# Reshaping a nanobody against a LytTR family regulator

The target, from a Parabacteroides LytTR family transcriptional regulator: MEILILKENSFVCSHKGGLVTFSYEDLVSIECEKPLIRLRLNEMTISIKTTLCNIENHLDVFFVRVNRQVIVNMKYAIQIISNPKEDRIQLKNGLEYKISERKKRNVRLSFLQYV

The starting binder, a nanobody: QVQLQESGGGLVQAGGSLRLSCVASGRTDSDETMVWFRQAPGKERKFVAAIRNRFTRYAESVKGRFTISRDNAKNTVHLQMNSLKPEDTAVYYCHSFSFSTFKDYWGKGTQVTVSS

Predicted complex (target, then binder):
């Protein structure tokens, strides 16, 4: 049985046979790969069968979409890596994601307000 | 598709107040983030405040003096600016984005001038 309970500042979900709770502030990134959403924390990943619509109203202004699959919490961003073919965002937990061309301006502006 | 229109700028003496409005017209998303930026002459555009649902954020230089708010019924975002300083002089821009669209929107800006 899979459990997801969305509270105002935290969520409770099933993980490895138990229940865990996290603050939305602990989310580093969200990977949307139907039918799952993968919640990336600093040292843990939780996969839940749900949609972004169910959680997006709880996401602070720090969360921005960087590509079709990924939303990043900009509080965890270290740098934007630019090269001739693509931009990438590097996060404090070691993850990196491509920044889609259409999101490039918003991601850069959002990054600048937190560094 | 979405157009943003700022209003409420003008000339005010230091210590005074202004209320900026940003009206969104056209199709808007329910999950949008609305942001105020400002740009002084010869300087880069800088973050002022943002609102998304119940969440707000302020630049340190405006905390306690500025308040961002939203009237969803009128698709309008406001920036209440109190205790204005000459350093607040800038063109103020409204900006919108969401998780569901790849397009960002900018208003044309409204001038705020704070005289000493």
């Amino acid at each position: 049985m899979e459990i997801l309970i969305l509270k105002e500042n935290s969520f409770v979900c099933s993980h490895k046979g138990g229940l865990v709770t996290f603050s939305y502030e602990d989310l580093v990134s969200i990977e949307c790969e139907k039918p799952l959403i993968r919640l990336r924390l600093n040292e843990m990943t939780i996969s839940i069968k749900t949609t972004l619509c169910n959680i997006e109203n709880h996401l602070d202004v720090f969360f921005v979409r960087v590509n079709r699959q990924v939303i990043v919490n900009m509080k965890y961003a270290i740098q934007i890596i630019s090269n001739p073919k693509e931009d990438r965002i590097q996060l404090k937990n070691g993850l990196e994601y491509k920044i889609s061309e259409r999101k490039k301006r918003n991601v850069r502006l959002s990054f600048l307000q937190y560094v | 598709q979405v157009q943003l229109q700022e209003s409420g700028g003008g000339l005010v003496q230091a210590g005074g107040s202004l209320r900026l409005s940003c009206v969104a017209s056209g199709r808007t998303d329910s999950d949008e983030t609305m942001v105020w930026f400002r740009q002084a002459p010869g300087k880069e555009r800088k973050f002022v405040a943002a609102i998304r649902n119940r969440f707000t954020r302020y630049a340190e230089s405006v905390k306690g003096r500025f308040t961002i708010s939203r009237d969803n019924a009128k698709n309008t975002v406001h920036l209440q600016m109190n205790s204005l300083k000459p350093e607040d002089t800038a063109v103020y821009y409204c900006h919108s984005f969401s998780f569901s669209t790849f397009k960002d929107y900018w208003g044309k800006g409204t001038q705020v001038t704070v005289s000493s």

The site centered on a hydrophobic patch formed by target Leu59, Val61, Phe63, Val64 and Ile71. Around it lay the target's acidic Glu8, Glu56 and Asp60, and a basic helix carrying Arg102, Lys103 and Arg105. The binder's CDR2 loop covered the region around target Val61, while CDR3 reached from the patch to the helix.

Every structure and binding outcome here came from computation rather than experiment. Residues are numbered sequentially along each chain, not by an antibody scheme. Each variant was made from the running best, initially the starting nanobody, and all mutations were in the binder.

## CDR2 and the edges of the site

The first variant changed Arg57 to His and Asp104 to Gln. Arg57 had rested against target Val61 and Phe62, and Asp104 against target Asn106. In this binder, the pair sharply reduced predicted binding. The variant could not be placed reliably on the target, so its contacts offered no explanation.

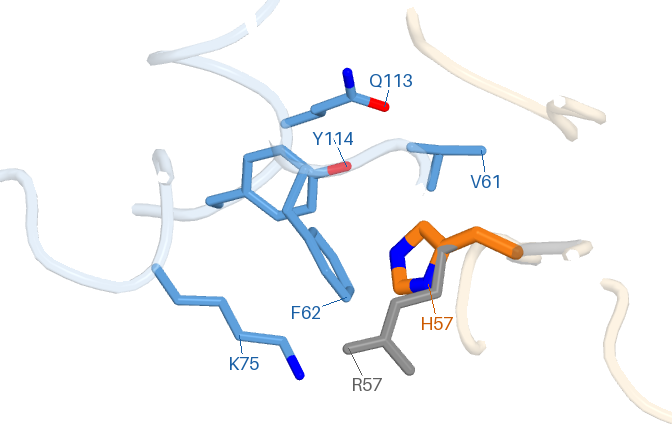
Arg57 (gray) to His (orange), overlaid on the earlier pose, with target Val61, Phe62 and Tyr114 in blue. These views use one predicted model apiece and draw its polar contacts as dashes; the description keeps to bonds found in a majority of the models.

Thr33 to Ile and His95 to Leu altered residues that only grazed target Val61 and Asn106, respectively. Engineered into the running best, they greatly loosened modelled binding. No dependable pose emerged. One or both original residues may have helped shape the loops despite touching so little.

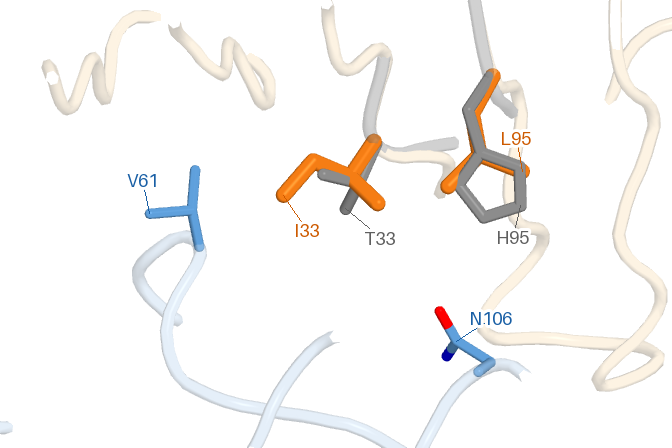
Thr33 to Ile and His95 to Leu, overlaid on the earlier pose beside target Val61 and Asn106.

Phe55 to Tyr added a hydroxyl to a ring lying on target His58, Leu59 and Asp60, while Asp104 to Phe replaced the acid beside target Asn106. In terms of predicted binding, this was a large step backward. The binder's placement became uncertain, leaving the cause open.

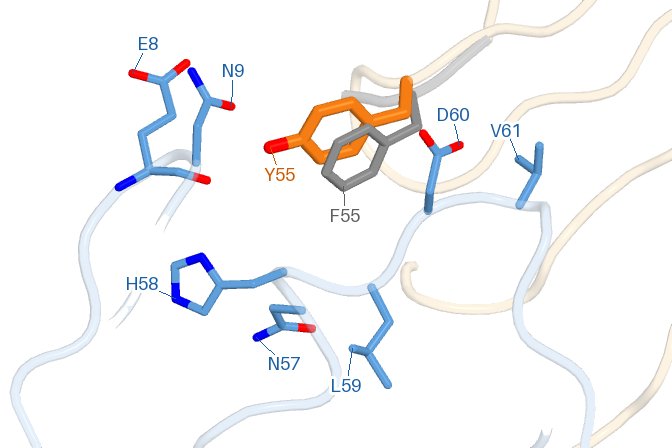
Phe55 to Tyr, overlaid on the earlier pose near target His58, Leu59 and Asp60.

Thr33 to Val, at the fringe of target Val61, came with Asn53 to Ala, which replaced a side chain hydrogen-bonded to the backbone of target Asn57. Scored against the target, the variant showed a large loss in computed affinity. It had no convincing pose. Alanine's methyl cannot make that hydrogen bond, which may have contributed.

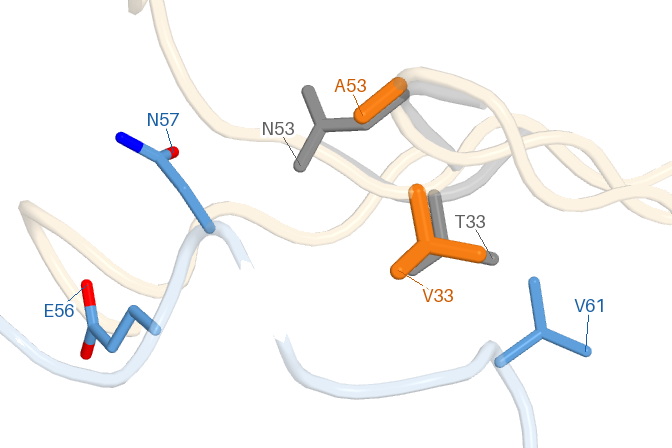
Asn53 to Ala and Thr33 to Val, with target Glu56, Asn57 and Val61.

Ala50 to Tyr enlarged a residue touching target Val61, and Asn53 to Thr altered the partner of target Asn57. In this binder, the mutations reduced predicted binding. With no trustworthy complex to inspect, crowding by the tyrosine was only one possible cause.

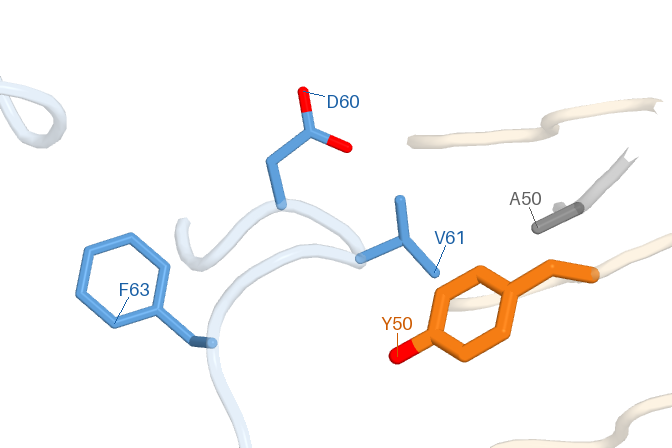
Ala50 to Tyr, with target Asp60, Val61 and Phe63.

Next came Ile51 to Trp and Arg57 to Leu. Ile51 had only brushed target Val61, whereas Arg57 leaned on both it and target Phe62. Built into the running best, the pair loosened modelled binding considerably. No clear pose was found, and the bulky tryptophan may have disturbed CDR2.

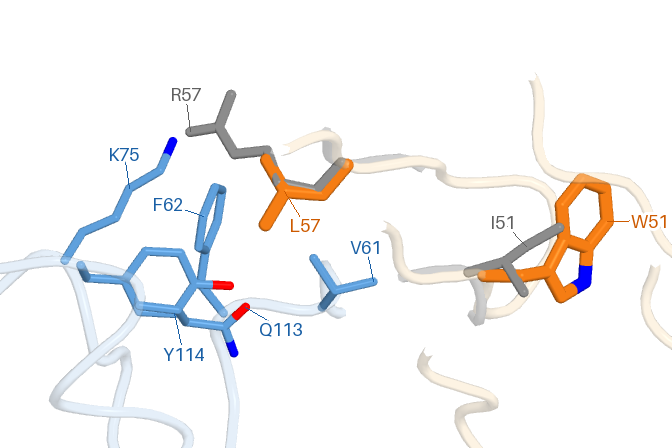
Arg57 to Leu and Ile51 to Trp, overlaid on the earlier pose near target Val61 and Phe62.

Arg54 to Ser was paired with Arg57 to Tyr, beside target Val61 and Phe62. Arg54 had held target Glu8 through a salt bridge and a hydrogen bond to its backbone. For predicted binding, this was a major setback. The geometry was unresolved, but a short, neutral serine probably could not replace that grip.

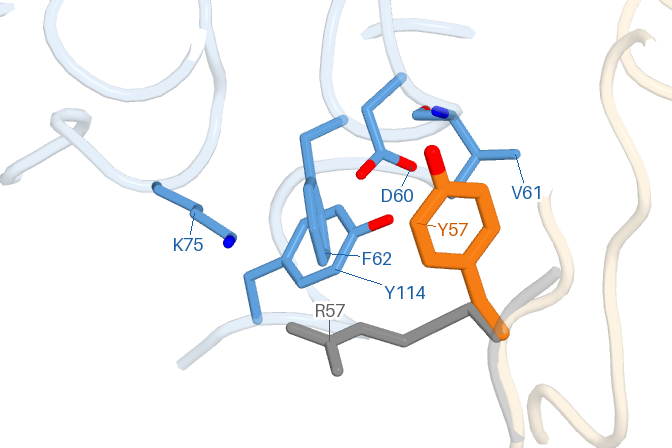
Arg57 to Tyr, overlaid on the earlier pose near target Val61, Phe62 and Tyr114.

## CDR3, the hydrophobic patch and its flanks

Ser98 to Arg and Phe99 to Leu changed neighbors in CDR3. Ser98 had skimmed target Lys103, while Phe99 sat among target Glu56, Leu59, Phe63, Val64 and Ile71. Scored against the target, this variant showed a large gain in predicted affinity and became the running best.

Leu99 kept the ring's contacts and the hydrogen bond from its own backbone to target Arg65. It also reached target Leu52 and formed a backbone hydrogen bond to target Glu56, which Arg98 hardly touched. Binder Arg52 traded a bond to the backbone of target Glu56 for one to that of Asp60. The branched leucine probably fitted the patch better than a flat ring, although the two mutations were not separated here.

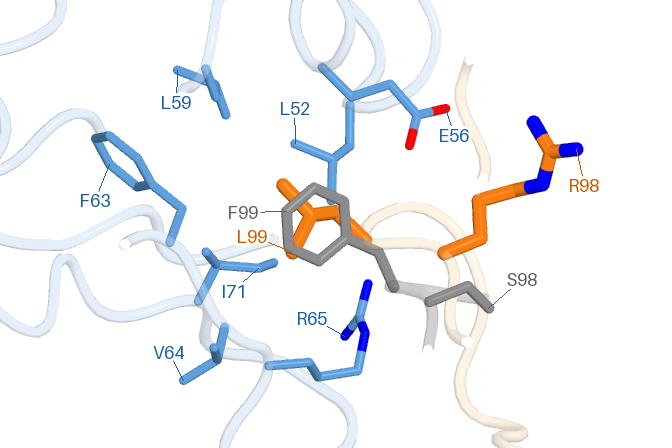
Phe99 to Leu and Ser98 to Arg, with target Leu52, Glu56, Phe63 and Val64.

Thr33 to Lys, near target Val61, accompanied Asp104 to Met. Asp104 now met target Arg102 through a salt bridge and a backbone hydrogen bond. In this binder, the pair strongly reduced computed binding. No reliable pose remained, though removing an acid beside the basic helix was a plausible cost.

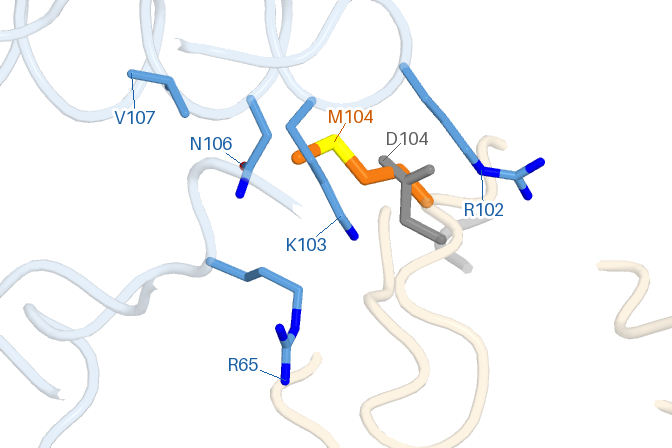
Asp104 to Met, overlaid on the earlier pose near target Arg102, Lys103 and Asn106.

Phe55 to Arg replaced the ring on target His58, Leu59 and Asp60, and Arg57 to Tyr replaced a side chain on target Val61, Phe62 and Tyr114. Engineered into the running best, they loosened predicted binding.

Arg55 formed a salt bridge with target Asp60 and hydrogen bonds to target Glu8, Asn9 and His58, while Tyr57 lay against target Val61, Gln113 and Tyr114. However, binder Arg54 lost its packing and hydrogen bond with target Glu8, suggesting that the adjacent arginines competed for the same spot.

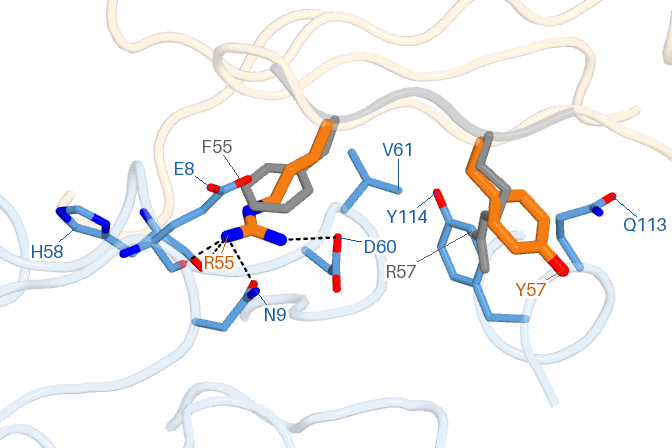
Phe55 to Arg and Arg57 to Tyr, with target Glu8, Asp60 and Tyr114.

Arg57 to Pro, again at target Val61, Phe62 and Tyr114, was combined with Thr101 to Ile. The threonine's backbone had bonded to target Arg65. In terms of modelled binding, this was a long step backward. The complex was poorly defined, perhaps because proline constrained the CDR2 backbone.

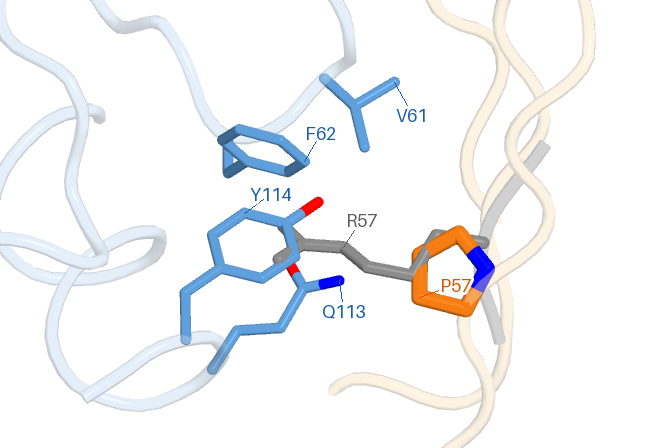
Arg57 to Pro, with target Val61, Phe62, Gln113 and Tyr114.

Arg98 to His changed a residue just reaching target Glu56, and Asp104 to Tyr replaced the acid paired with target Arg102. The variant showed a large loss in computed affinity. His98 hydrogen-bonded to target Glu56, and Tyr104 lay on target Arg102 and Lys103, bonding to the former's backbone. These contacts apparently could not offset the missing salt bridge and the backbone hydrogen bonds lost at binder Leu99 and Phe102.

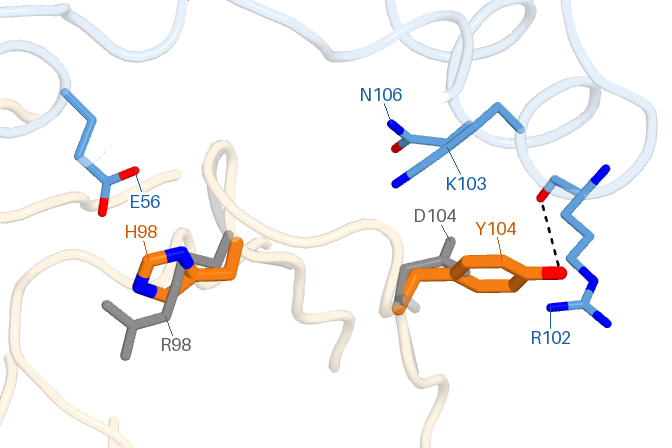
Asp104 to Tyr and Arg98 to His, with target Glu56, Arg102 and Lys103.

Thr101 to Ser and Phe102 to Asp followed. Thr101 had bonded to target Arg65, and Phe102 had spread across target Asn67, Arg68, Ser100, Arg102 and Lys103. In this binder, the pair left predicted binding about the same and was not carried forward. Both positions kept their backbone hydrogen bonds, and Asp102 formed a salt bridge with target Arg68 that may have compensated for the lost packing.

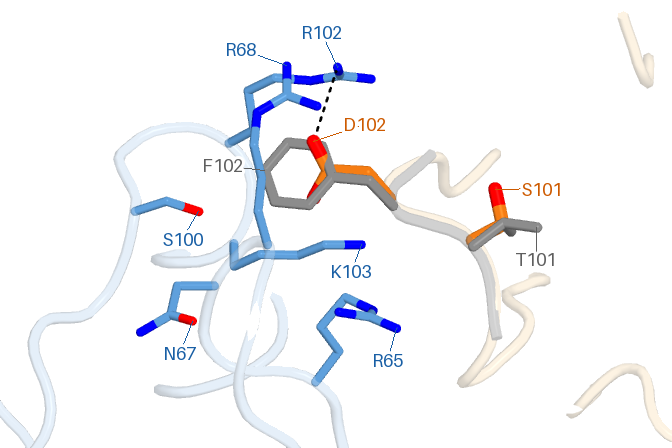
Phe102 to Asp and Thr101 to Ser, with target Arg65, Arg68 and Lys103.

Arg98 to Asn and Leu99 to Gln altered the light touch on target Glu56 and the residue seated in the hydrophobic patch. Introduced into the running best, they greatly weakened modelled binding. No pose could be trusted, but a polar amide would probably be costly to bury among target Leu52, Phe63 and Ile71.

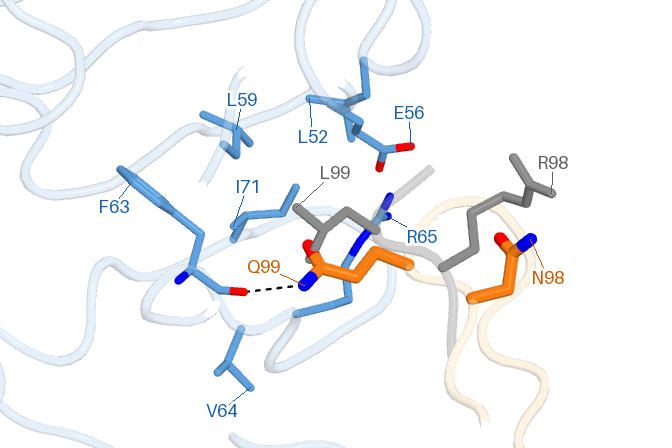
Leu99 to Gln and Arg98 to Asn, with target Leu52, Glu56, Phe63 and Ile71.

## The polar rim and the loops across it

Asp31 to Ser changed an acid lying against target Glu56, and binder Lys103 to Asp changed a base lying against target Arg102. In terms of predicted binding, this was an improvement, and the variant became the running best.

Ser31 stayed against target Glu56 and gained hydrogen bonds to target Asn57, while Asp103 formed a salt bridge with target Arg102. Each mutation removed a pairing of like charges, so either or both could have helped.

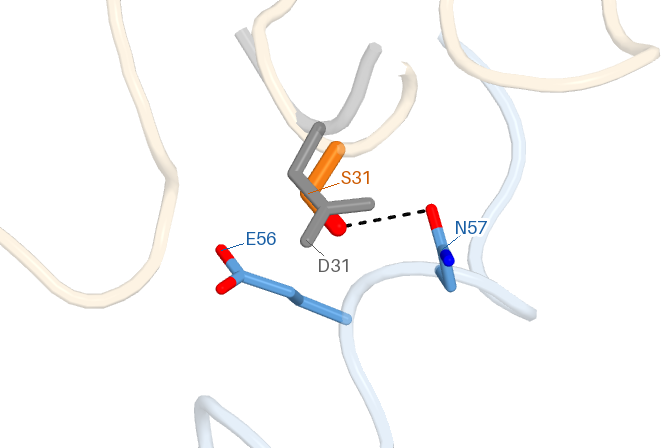
Asp31 to Ser, with target Glu56 and Asn57.

Arg57 to His returned, this time with Phe97 to Asp. Arg57 had been touching target Val61 and Phe62, and Phe97 target Val64. Scored against the target, the variant gained computed affinity, and both mutations were carried forward.

His57 settled against target Gln113 and Tyr114, hydrogen-bonding to the glutamine, and framework Phe47 also reached that tyrosine. Asp97 hydrogen-bonded to target Asn106, and its charge may have suited the basic helix. His57 had fared badly alongside Gln104 in the starting design, a reminder that a pair's outcome cannot be assigned to one member.

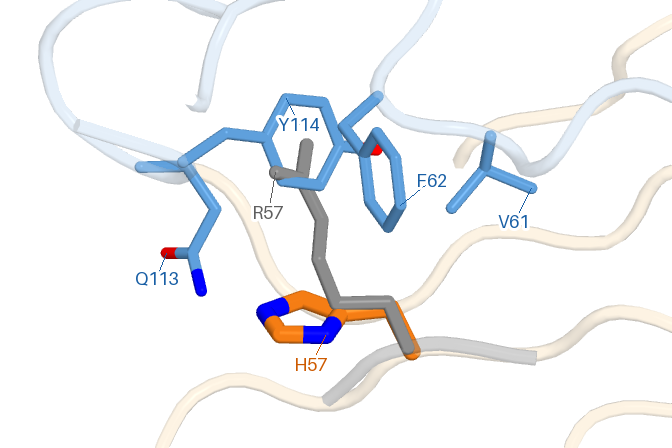
Arg57 to His, with target Val61, Phe62, Gln113 and Tyr114.

Phe55 to Ile replaced the ring on target His58, Leu59 and Asp60. Arg98 to Ile replaced a residue that by now formed a salt bridge with target Glu56. In this binder, the mutations sharply reduced expected binding. Both isoleucines made only glancing contact, and binder Asn53 lost its bond to target Asn57. Isoleucine probably lacked the breadth of the ring and the reach and charge of the arginine.

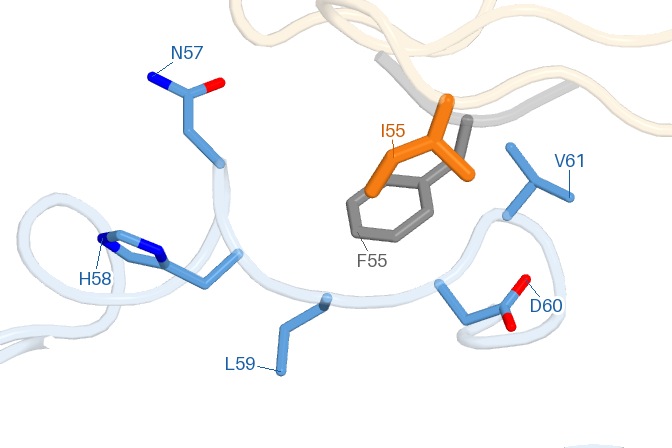
Phe55 to Ile, with target His58, Leu59 and Asp60.

Leu99 to Phe restored the original ring in the patch, while Phe102 to Trp enlarged the one between target Arg68 and Arg102. Engineered into the running best, they greatly loosened predicted binding. Phe99 missed target Leu52 and Val64, both of which leucine had touched, and Trp102 added contact with target Arg65. Binder Ser31, Arg52 and His57 also lost contacts, suggesting that the extra bulk shifted the interface.

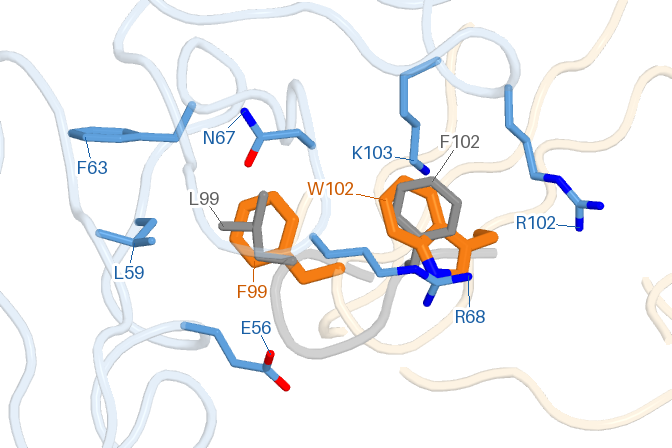
Leu99 to Phe and Phe102 to Trp, with target Leu59, Phe63, Arg68 and Arg102.

Phe102 to Trp, at the same spot by target Arg68, was also paired with Arg54 to Asn. Arg54 had been bonded to target Glu8 and Asn9. In terms of modelled binding, this was a step backward. Trp102 again kept the phenylalanine's contacts and reached target Arg65, but Asn54 found no lasting partner. The missing salt bridge to target Glu8 was a likely cost, though tryptophan may have contributed.

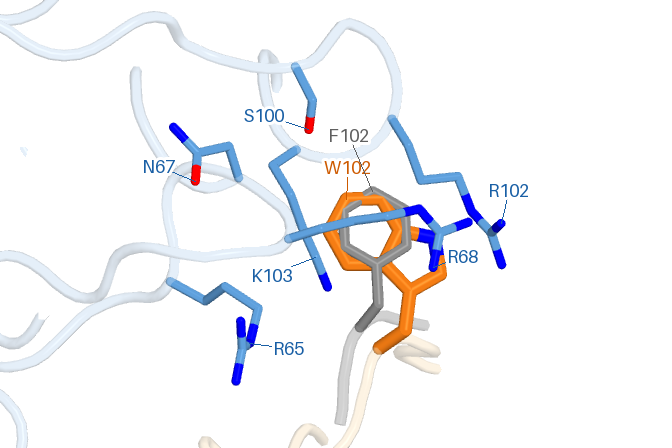
Phe102 to Trp, with target Arg65, Arg68, Arg102 and Lys103.

## The whole interface

The best design overall carried Asp31 to Ser, Arg57 to His, Phe97 to Asp, Ser98 to Arg, Phe99 to Leu and Lys103 to Asp. It was predicted to bind far better than the start, with a confidently modelled interface.

Its sequence: QVQLQESGGGLVQAGGSLRLSCVASGRTDSSETMVWFRQAPGKERKFVAAIRNRFTHYAESVKGRFTISRDNAKNTVHLQMNSLKPEDTAVYYCHSDRLSTFDDYWGKGTQVTVSS

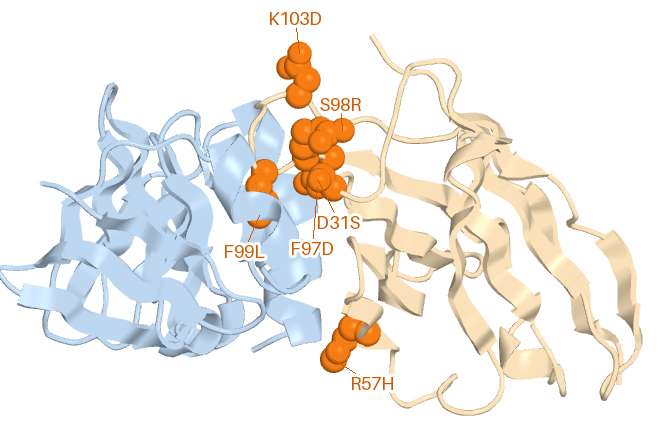
The final complex, with the target pale blue, the binder pale orange and the mutated side chains as orange spheres.

Because mutations came in pairs, the preferences at single positions are inferences. At the center, the predictions favored leucine at binder position 99, filling the patch around target Leu52, Phe63 and Val64. In CDR2, they favored a small Ala50, Asn53 bonded to the target backbone, Arg54 on target Glu8 and a flat Phe55 across target His58 to Asp60. His57 suited target Gln113 and Tyr114 when accompanied by Asp97.

Around that center, the predictions favored complementary charge: neutral Ser31 and positive Arg98 near target Glu56, and acids at binder positions 97, 103 and 104 by the basic helix. Binder position 102 accepted either phenylalanine or, alongside Ser101, an aspartate paired with target Arg68.

The modelled results argued against an aromatic or polar residue at binder position 99, tryptophan at 102, and replacing Thr33, Asn53, Arg54, Phe55 or Asp104. They also argued against adding new contacts at the expense of those a neighboring residue already made.